# Editing a minibinder against a Shewanella DUF1318 protein

The target is a DUF1318 domain-containing protein from Shewanella, or possibly one domain of it: MKSRFALATAVCLTSLLWCATAWAMTLQQAKTARLVGEQANGYLGVVIPSPETQQLVLTVNAERKHYYQIIAERNKISLDKIATLAAQKAIEAAEPGHMIQTPQGKWLKK

The starting design is a 76-residue minibinder: SEEDEEIEEEIARYVASKWYDLQEEIEREGERVLRESDDPEEGRREAAEIAQRKAAEFHDRWPGVVEEERRRRRRR

Co-folded model of the target and the binder:
């Protein structure tokens, strides 16, 4: 059958999924506003809950997990290990004023 | 061997670091496009296209970059 038409339809549906919703903030905007922050486990965490921050965190973490799985499989290392290694970079790279989480689960302003 | 395991962990750390750098670049470029766009829906579409292009380029280059880095570490 015509797979190119199915692909074009999938692209159009993806564009519609990006249409105007209450979810309008970027990751950088959320970090700057201290609504989200980097956890020690390699995933973004919600600092101030809202429909927008919860959706943003779910989306970002799903993408992160997908890439961690690829890296873990290719290097034969556990997913948790890759995520922890990425967390070290993310926390080190966090800008002053952004939220980071301690291993004990406490939120700190960098 | 124990040396091989250490090298593979270093490679994984390298790849994780490069992946993080790519995510920051994608977010920076996407935020710029959204800020400069008069139409938010067009801006989001363009940001998605930039993200897809950069991710595809990373995927295409990644095996070669990783193998070169692995070879370098095994030499010394």
């Amino acid at each position: 059958m015509k797979s190119r038409f199915a692909l074009a339809t999938a692209v159009c549906l993806t564009s519609l999924l990006w249409c105007a919703t209450a979810w309008a903030m970027t990751l950088q905007q959320a970090k700057t506003a201290r609504l989200v922050g980097e956890q020690a486990n390699g995933y973004l965490g919600v600092v101030i809950p809202s429909p927008e921050t919860q959706q943003l965190v779910l989306t970002v973490n799903a993408e992160r997990k997908h890439y961690y799985q690829i890296i873990a499989e290719r290097n034969k290392i556990s997913l948790d290990k890759i995520a922890t290694l990425a967390a070290q970079k993310a926390i080190e790279a966090a800008e002053p004023g952004h939220m980071i989480q301690t291993p004990q689960g406490k939120w700190l302003k960098k | 061997s124990e040396e091989d395991e250490e090298i593979e962990e270093e490679i994984a750390r390298y790849v994780a670091s490069k992946w993080y750098d790519l995510q920051e670049e994608i977010e920076r470029e996407g935020e710029r496009v959204l800020r400069e766009s008069d139409d938010p829906e067009e801006g989001r579409r363009e940001a998605a296209e930039i993200a897809q292009r950069k991710a595809a380029e990373f995927h295409d280059r990644w095996p070669g970059v990783v193998e070169e880095e692995r070879r370098r570490r095994r030499r010394r």

The site is largely helical. The binder's first helix lies across nonpolar target residues such as Tyr67, Ile71, Ile77, Leu85 and Ala86, and forms salt bridges with Lys81 and Lys89. Its second helix meets target Ile71 and Arg74.

All structures and effects on binding described here are computed, not measured. Each round makes one binder edit to the running best, initially the starting design.

## Round 1: D21Y

D21Y is predicted to impair binding. Binder Asp21, in the first helix, forms a salt bridge with target Lys89 that neutral tyrosine cannot reproduce. That loss may be the cause, although the variant cannot be placed reliably. Asp21 stays.

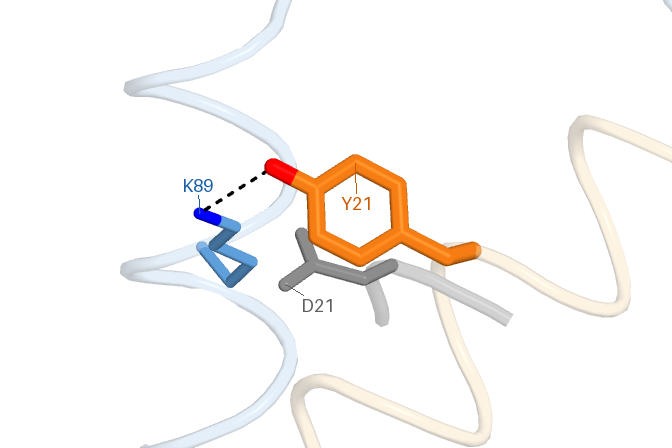
D21Y beside target Lys89, with the old side chain gray, the new one orange and the target's residues blue. Only one of the repeated predictions is pictured each time, with dashes for its possible hydrogen bonds; the text follows the consensus of the predictions, so the two can differ.

## Round 2: H59L

With H59L, predicted binding is stronger. Binder His59, in the second helix, has no consistent partner. Leucine rests against target Leu7, Tyr67 and Ile70, and a backbone hydrogen bond links it to Arg74. Covering this nonpolar patch probably explains the gain, and the variant becomes the running best.

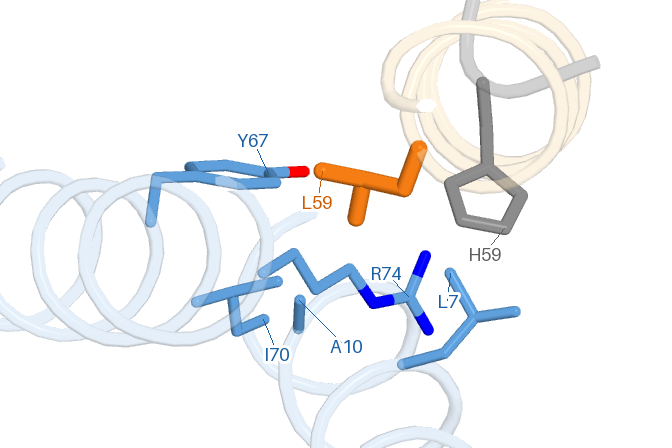
H59L with target Leu7, Ala10, Tyr67, Ile70 and Arg74.

## Round 3: W19E

The W19E variant is predicted to bind far worse. Binder Trp19 spreads from the first helix over target Arg64, Tyr67, Tyr68, Ile71 and Ala86. Glutamate leaves the binding geometry uncertain, plausibly because a small charged group cannot replace a broad ring on this mostly hydrophobic surface. Trp19 stays.

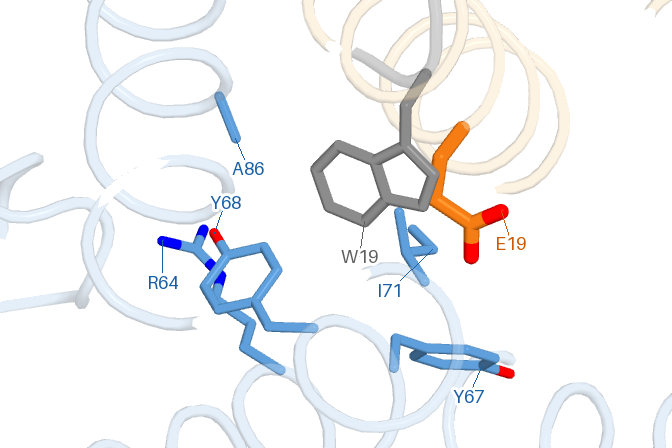
W19E with target Arg64, Tyr67, Tyr68, Ile71 and Ala86.

## Round 4: I26A

Predicted affinity is much higher with I26A. In the first helix, binder Ile26 leans on target Trp18, which alanine only grazes. Elsewhere, binder Ala48 now meets that tryptophan, Val15 reaches target Ile77, and Asp60 pairs with target Arg74, while binder Trp19 loses some contacts. Removing bulk may let the helices settle differently. The edit joins H59L in the running best.

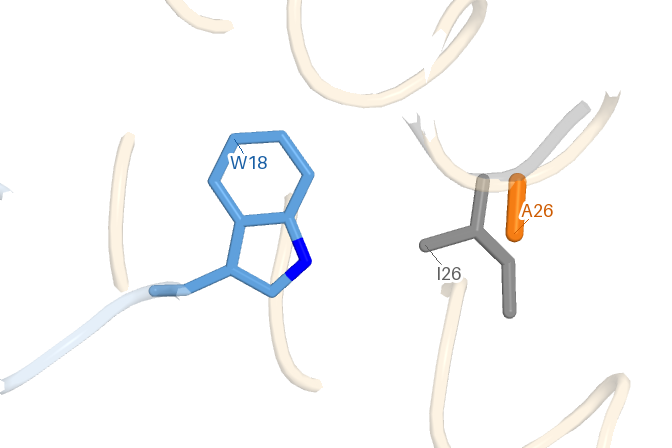
I26A beside target Trp18.

## Round 5: V15L

V15L has a strongly negative predicted effect. Binder Val15, in the first helix, fits against target Ile77 and Ile82, whereas leucine merely brushes Asn75. The salt bridge to target Arg74 also disappears. Both side chains are hydrophobic, so shape is the likely problem. The edit is dropped.

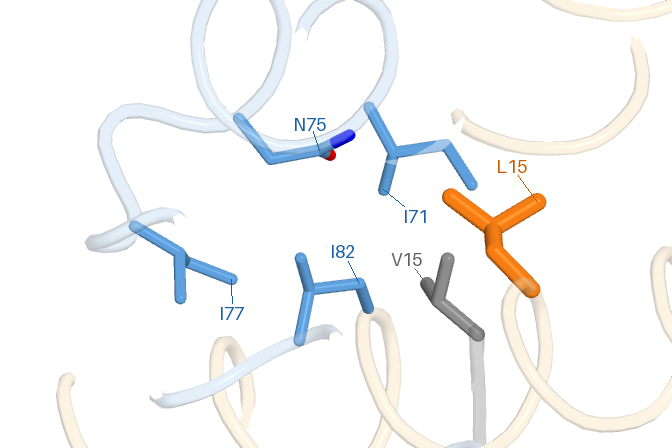
V15L with target Ile71, Asn75, Ile77 and Ile82.

## Round 6: E8I

Predicted binding is much weaker with E8I. Binder Glu8, early in the first helix, only skims target Lys76, and isoleucine finds no lasting partner. Binder Val15 also loses target Ile77 and Ile82. Charge attraction may matter, but the local contacts do not explain so large an effect. Glu8 stays.

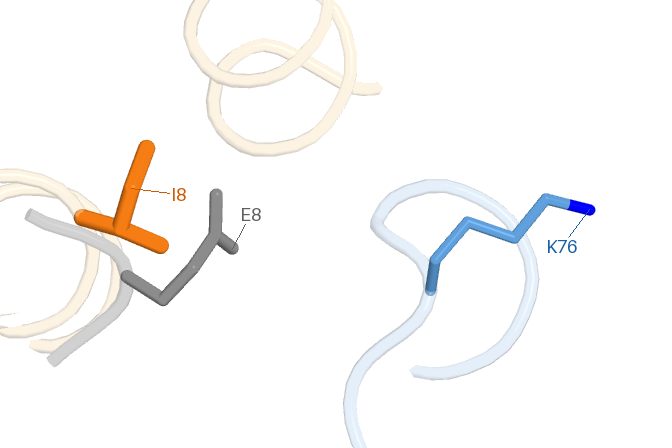
E8I beside target Lys76.

## Round 7: W62A

W62A leaves predicted binding about the same. In the running best, binder Trp62 on the second helix makes only glancing contact with target Asn75, as does alanine. The large ring appears to contribute little here. The edit is not carried forward.

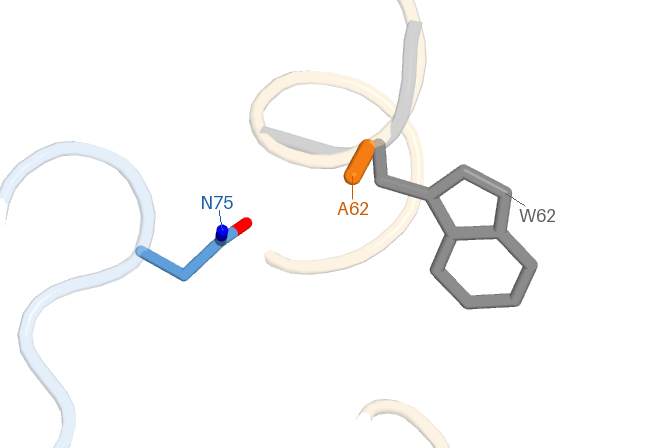
W62A beside target Asn75.

## Round 8: A12V

A12V lowers predicted affinity. Binder Ala12, in the first helix, sits against target Ile77 and Lys81. Valine also reaches target Ile82 and Leu85, but binder Glu9 loses its salt bridge to target Lys81. The extra bulk seems to disrupt more than it adds, and Ala12 stays.

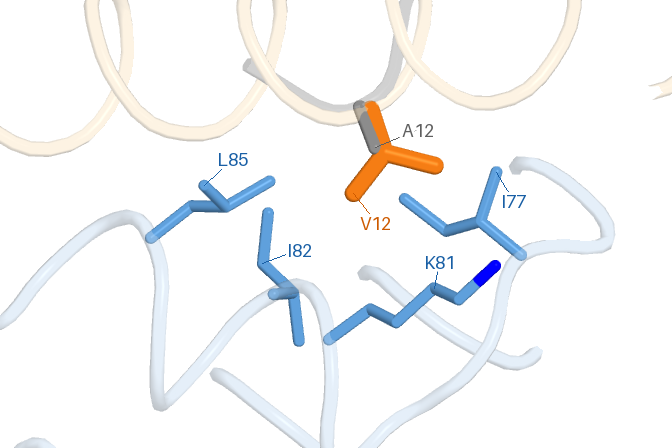
A12V with target Ile77, Lys81, Ile82 and Leu85.

## Round 9: S17T

The predicted effect of S17T is roughly neutral. Binder Ser17, in the first helix, hydrogen-bonds to target Lys89, while threonine simply lies against it. One interaction may offset the other. The running best keeps serine.

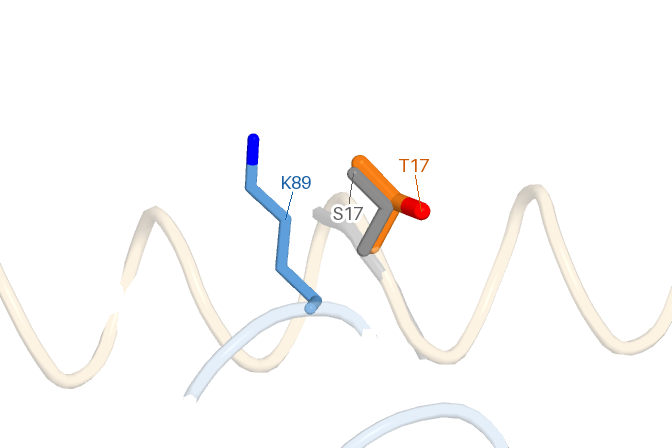
S17T beside target Lys89.

## Round 10: V66T

V66T is predicted to impair binding greatly. Binder Val66, in the second helix, touches target Asn75, and threonine adds a hydrogen bond to it. However, binder Val15 shifts from target Ile77 and Ile82 to Ile71, and the salt bridge to target Arg74 breaks. The new bond may favor a poorer overall fit. Val66 stays.

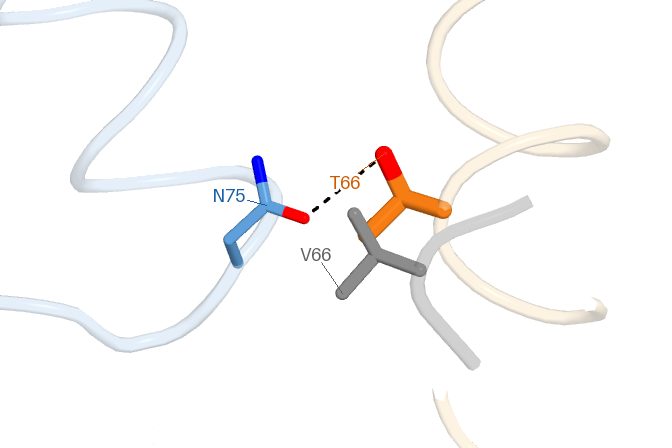
V66T beside target Asn75.

## Round 11: A12D

With A12D, the design is predicted to bind far worse. Aspartate puts a charge where binder Ala12 meets target Ile77 and Lys81, and no dependable arrangement emerges. Crowding and charge burial probably outweigh any attraction to the lysine. The edit is discarded.

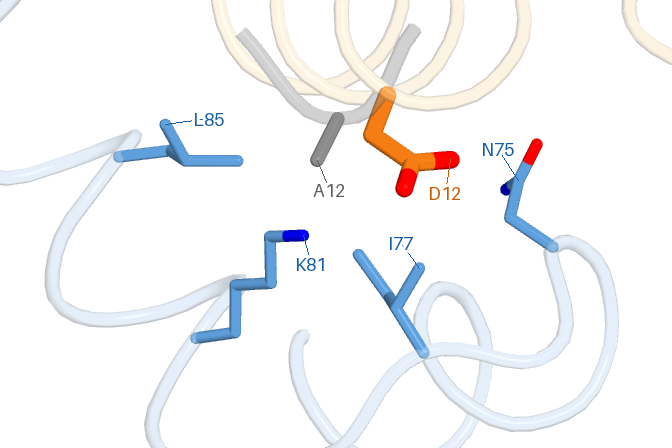
A12D with target Asn75, Ile77, Lys81 and Leu85.

## Round 12: E27W

E27W makes predicted affinity much lower. Binder Glu27, in the first helix, contacts target Leu27. Tryptophan adds target Trp18 and Val60, plus a hydrogen bond to Glu63. Yet binder Val15 loses target Ile77 and Ile82, and binder Glu24 approaches the like-charged target Glu38. The local gains apparently displace the rest of the helix. Glu27 stays.

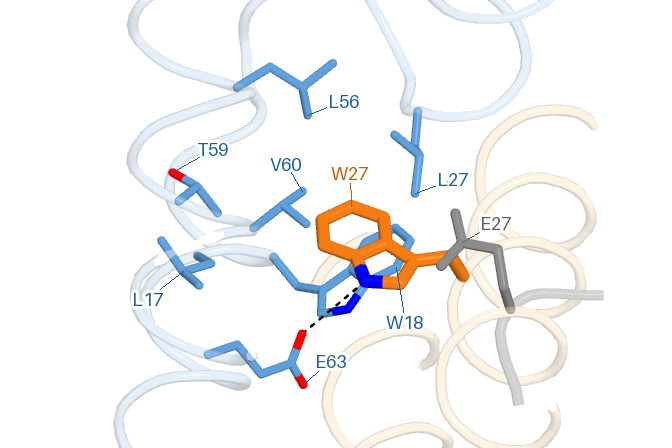
E27W with target residues including Trp18, Leu27, Val60 and Glu63.

## Round 13: A12F

For A12F, the predicted effect is large and negative. Binder Ala12 tucks against target Ile77 and Lys81, while the phenylalanine variant cannot be positioned with confidence. Together with valine and aspartate, this suggests that there is room for only a small side chain. The running best is unchanged.

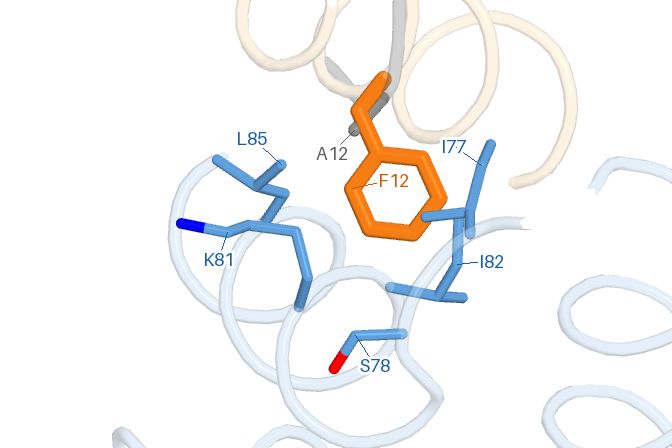
A12F laid onto the earlier design's pose, with target Ile77, Ser78, Lys81, Ile82 and Leu85.

## Round 14: Y20D

Y20D gives far weaker predicted binding. Binder Tyr20, in the first helix, covers target Lys89, Ala90 and Ala93. With aspartate the placement becomes uncertain, perhaps because alanines offer a carboxylate nothing in exchange for the water it sheds. The edit is dropped.

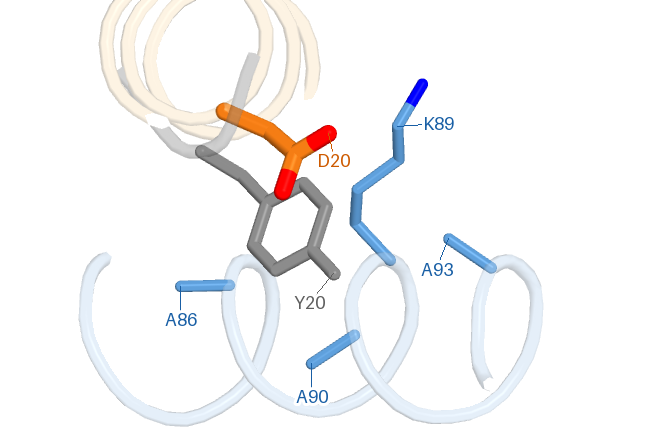
Y20D laid onto the earlier design's pose, with target Ala86, Lys89, Ala90 and Ala93.

## Round 15: Y20V

Y20V is predicted to improve binding. Valine keeps the tyrosine's contacts with target Lys89 and Ala90, and trades Ala93 for Ala86. Set beside the aspartate result, this suggests that the position needs nonpolar surface but not a ring. The edit joins H59L and I26A in the running best.

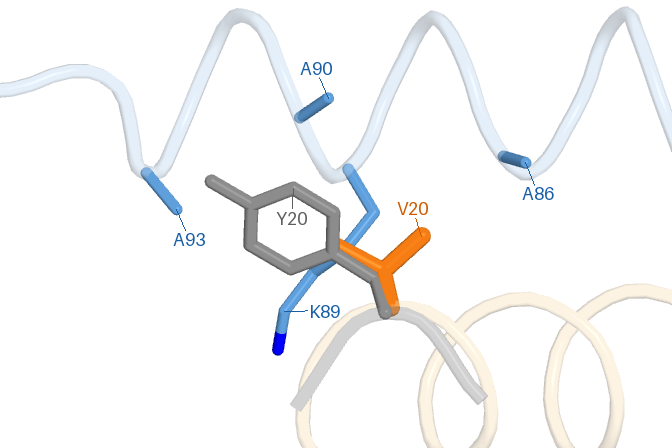
Y20V with target Ala86, Lys89, Ala90 and Ala93.

## Round 16: E31D

Predicted affinity is essentially unchanged by E31D. Binder Glu31, in the first helix, hydrogen-bonds to target Thr26 and lies against Gln28. The shorter aspartate hardly reaches either, suggesting that these contacts count for little. Glu31 stays.

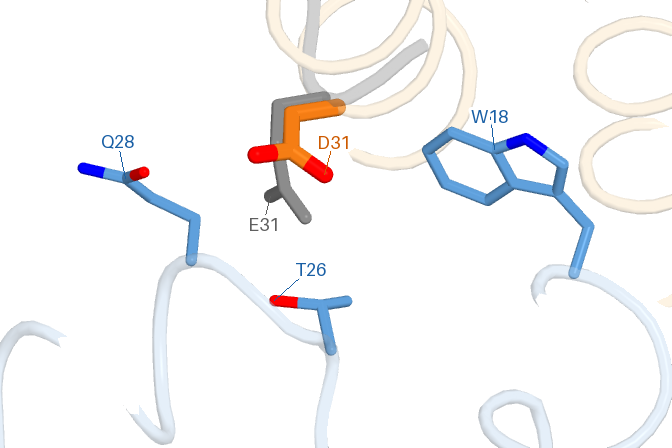
E31D with target Trp18, Thr26 and Gln28.

## The final design

The overall best carries H59L, I26A and Y20V: SEEDEEIEEEIARYVASKWVDLQEEAEREGERVLRESDDPEEGRREAAEIAQRKAAEFLDRWPGVVEEERRRRRRR

It is predicted to bind far better than the starting design, and its interface is modelled with confidence.

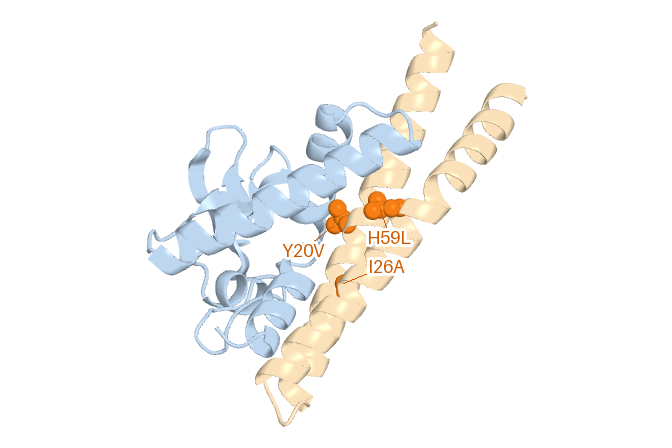
The final complex, with the target pale blue, the binder pale orange and side chains that differ from the start as orange spheres.

## What this target wants

The predictions favor a closely fitted nonpolar face on the binder's first helix: small Ala12 by target Ile77, compact Val15 against target Ile77 and Ile82, broad Trp19 on target Tyr67 and Ile71, and Val20 over target Ala86 and Ala90. They also favor a small residue at binder position 26. On the second helix, they prefer Leu59 against target Tyr67, Ile70 and Ile71, and valine over threonine at 66.

Around this core, binder Glu9, Asp21 and Asp60 pair with target Lys81, Lys89 and Arg74, respectively, and binder Glu8 also appears worth keeping. Binder positions 17, 31 and 62 tolerate the edits tried.

The predictions disfavor negative charge at binder positions 12, 19 and 20, and added bulk at 12, 15 and 27. Judge any new contact by what it displaces, since several of the large predicted losses coincide with binder Val15 leaving target Ile77 and Ile82.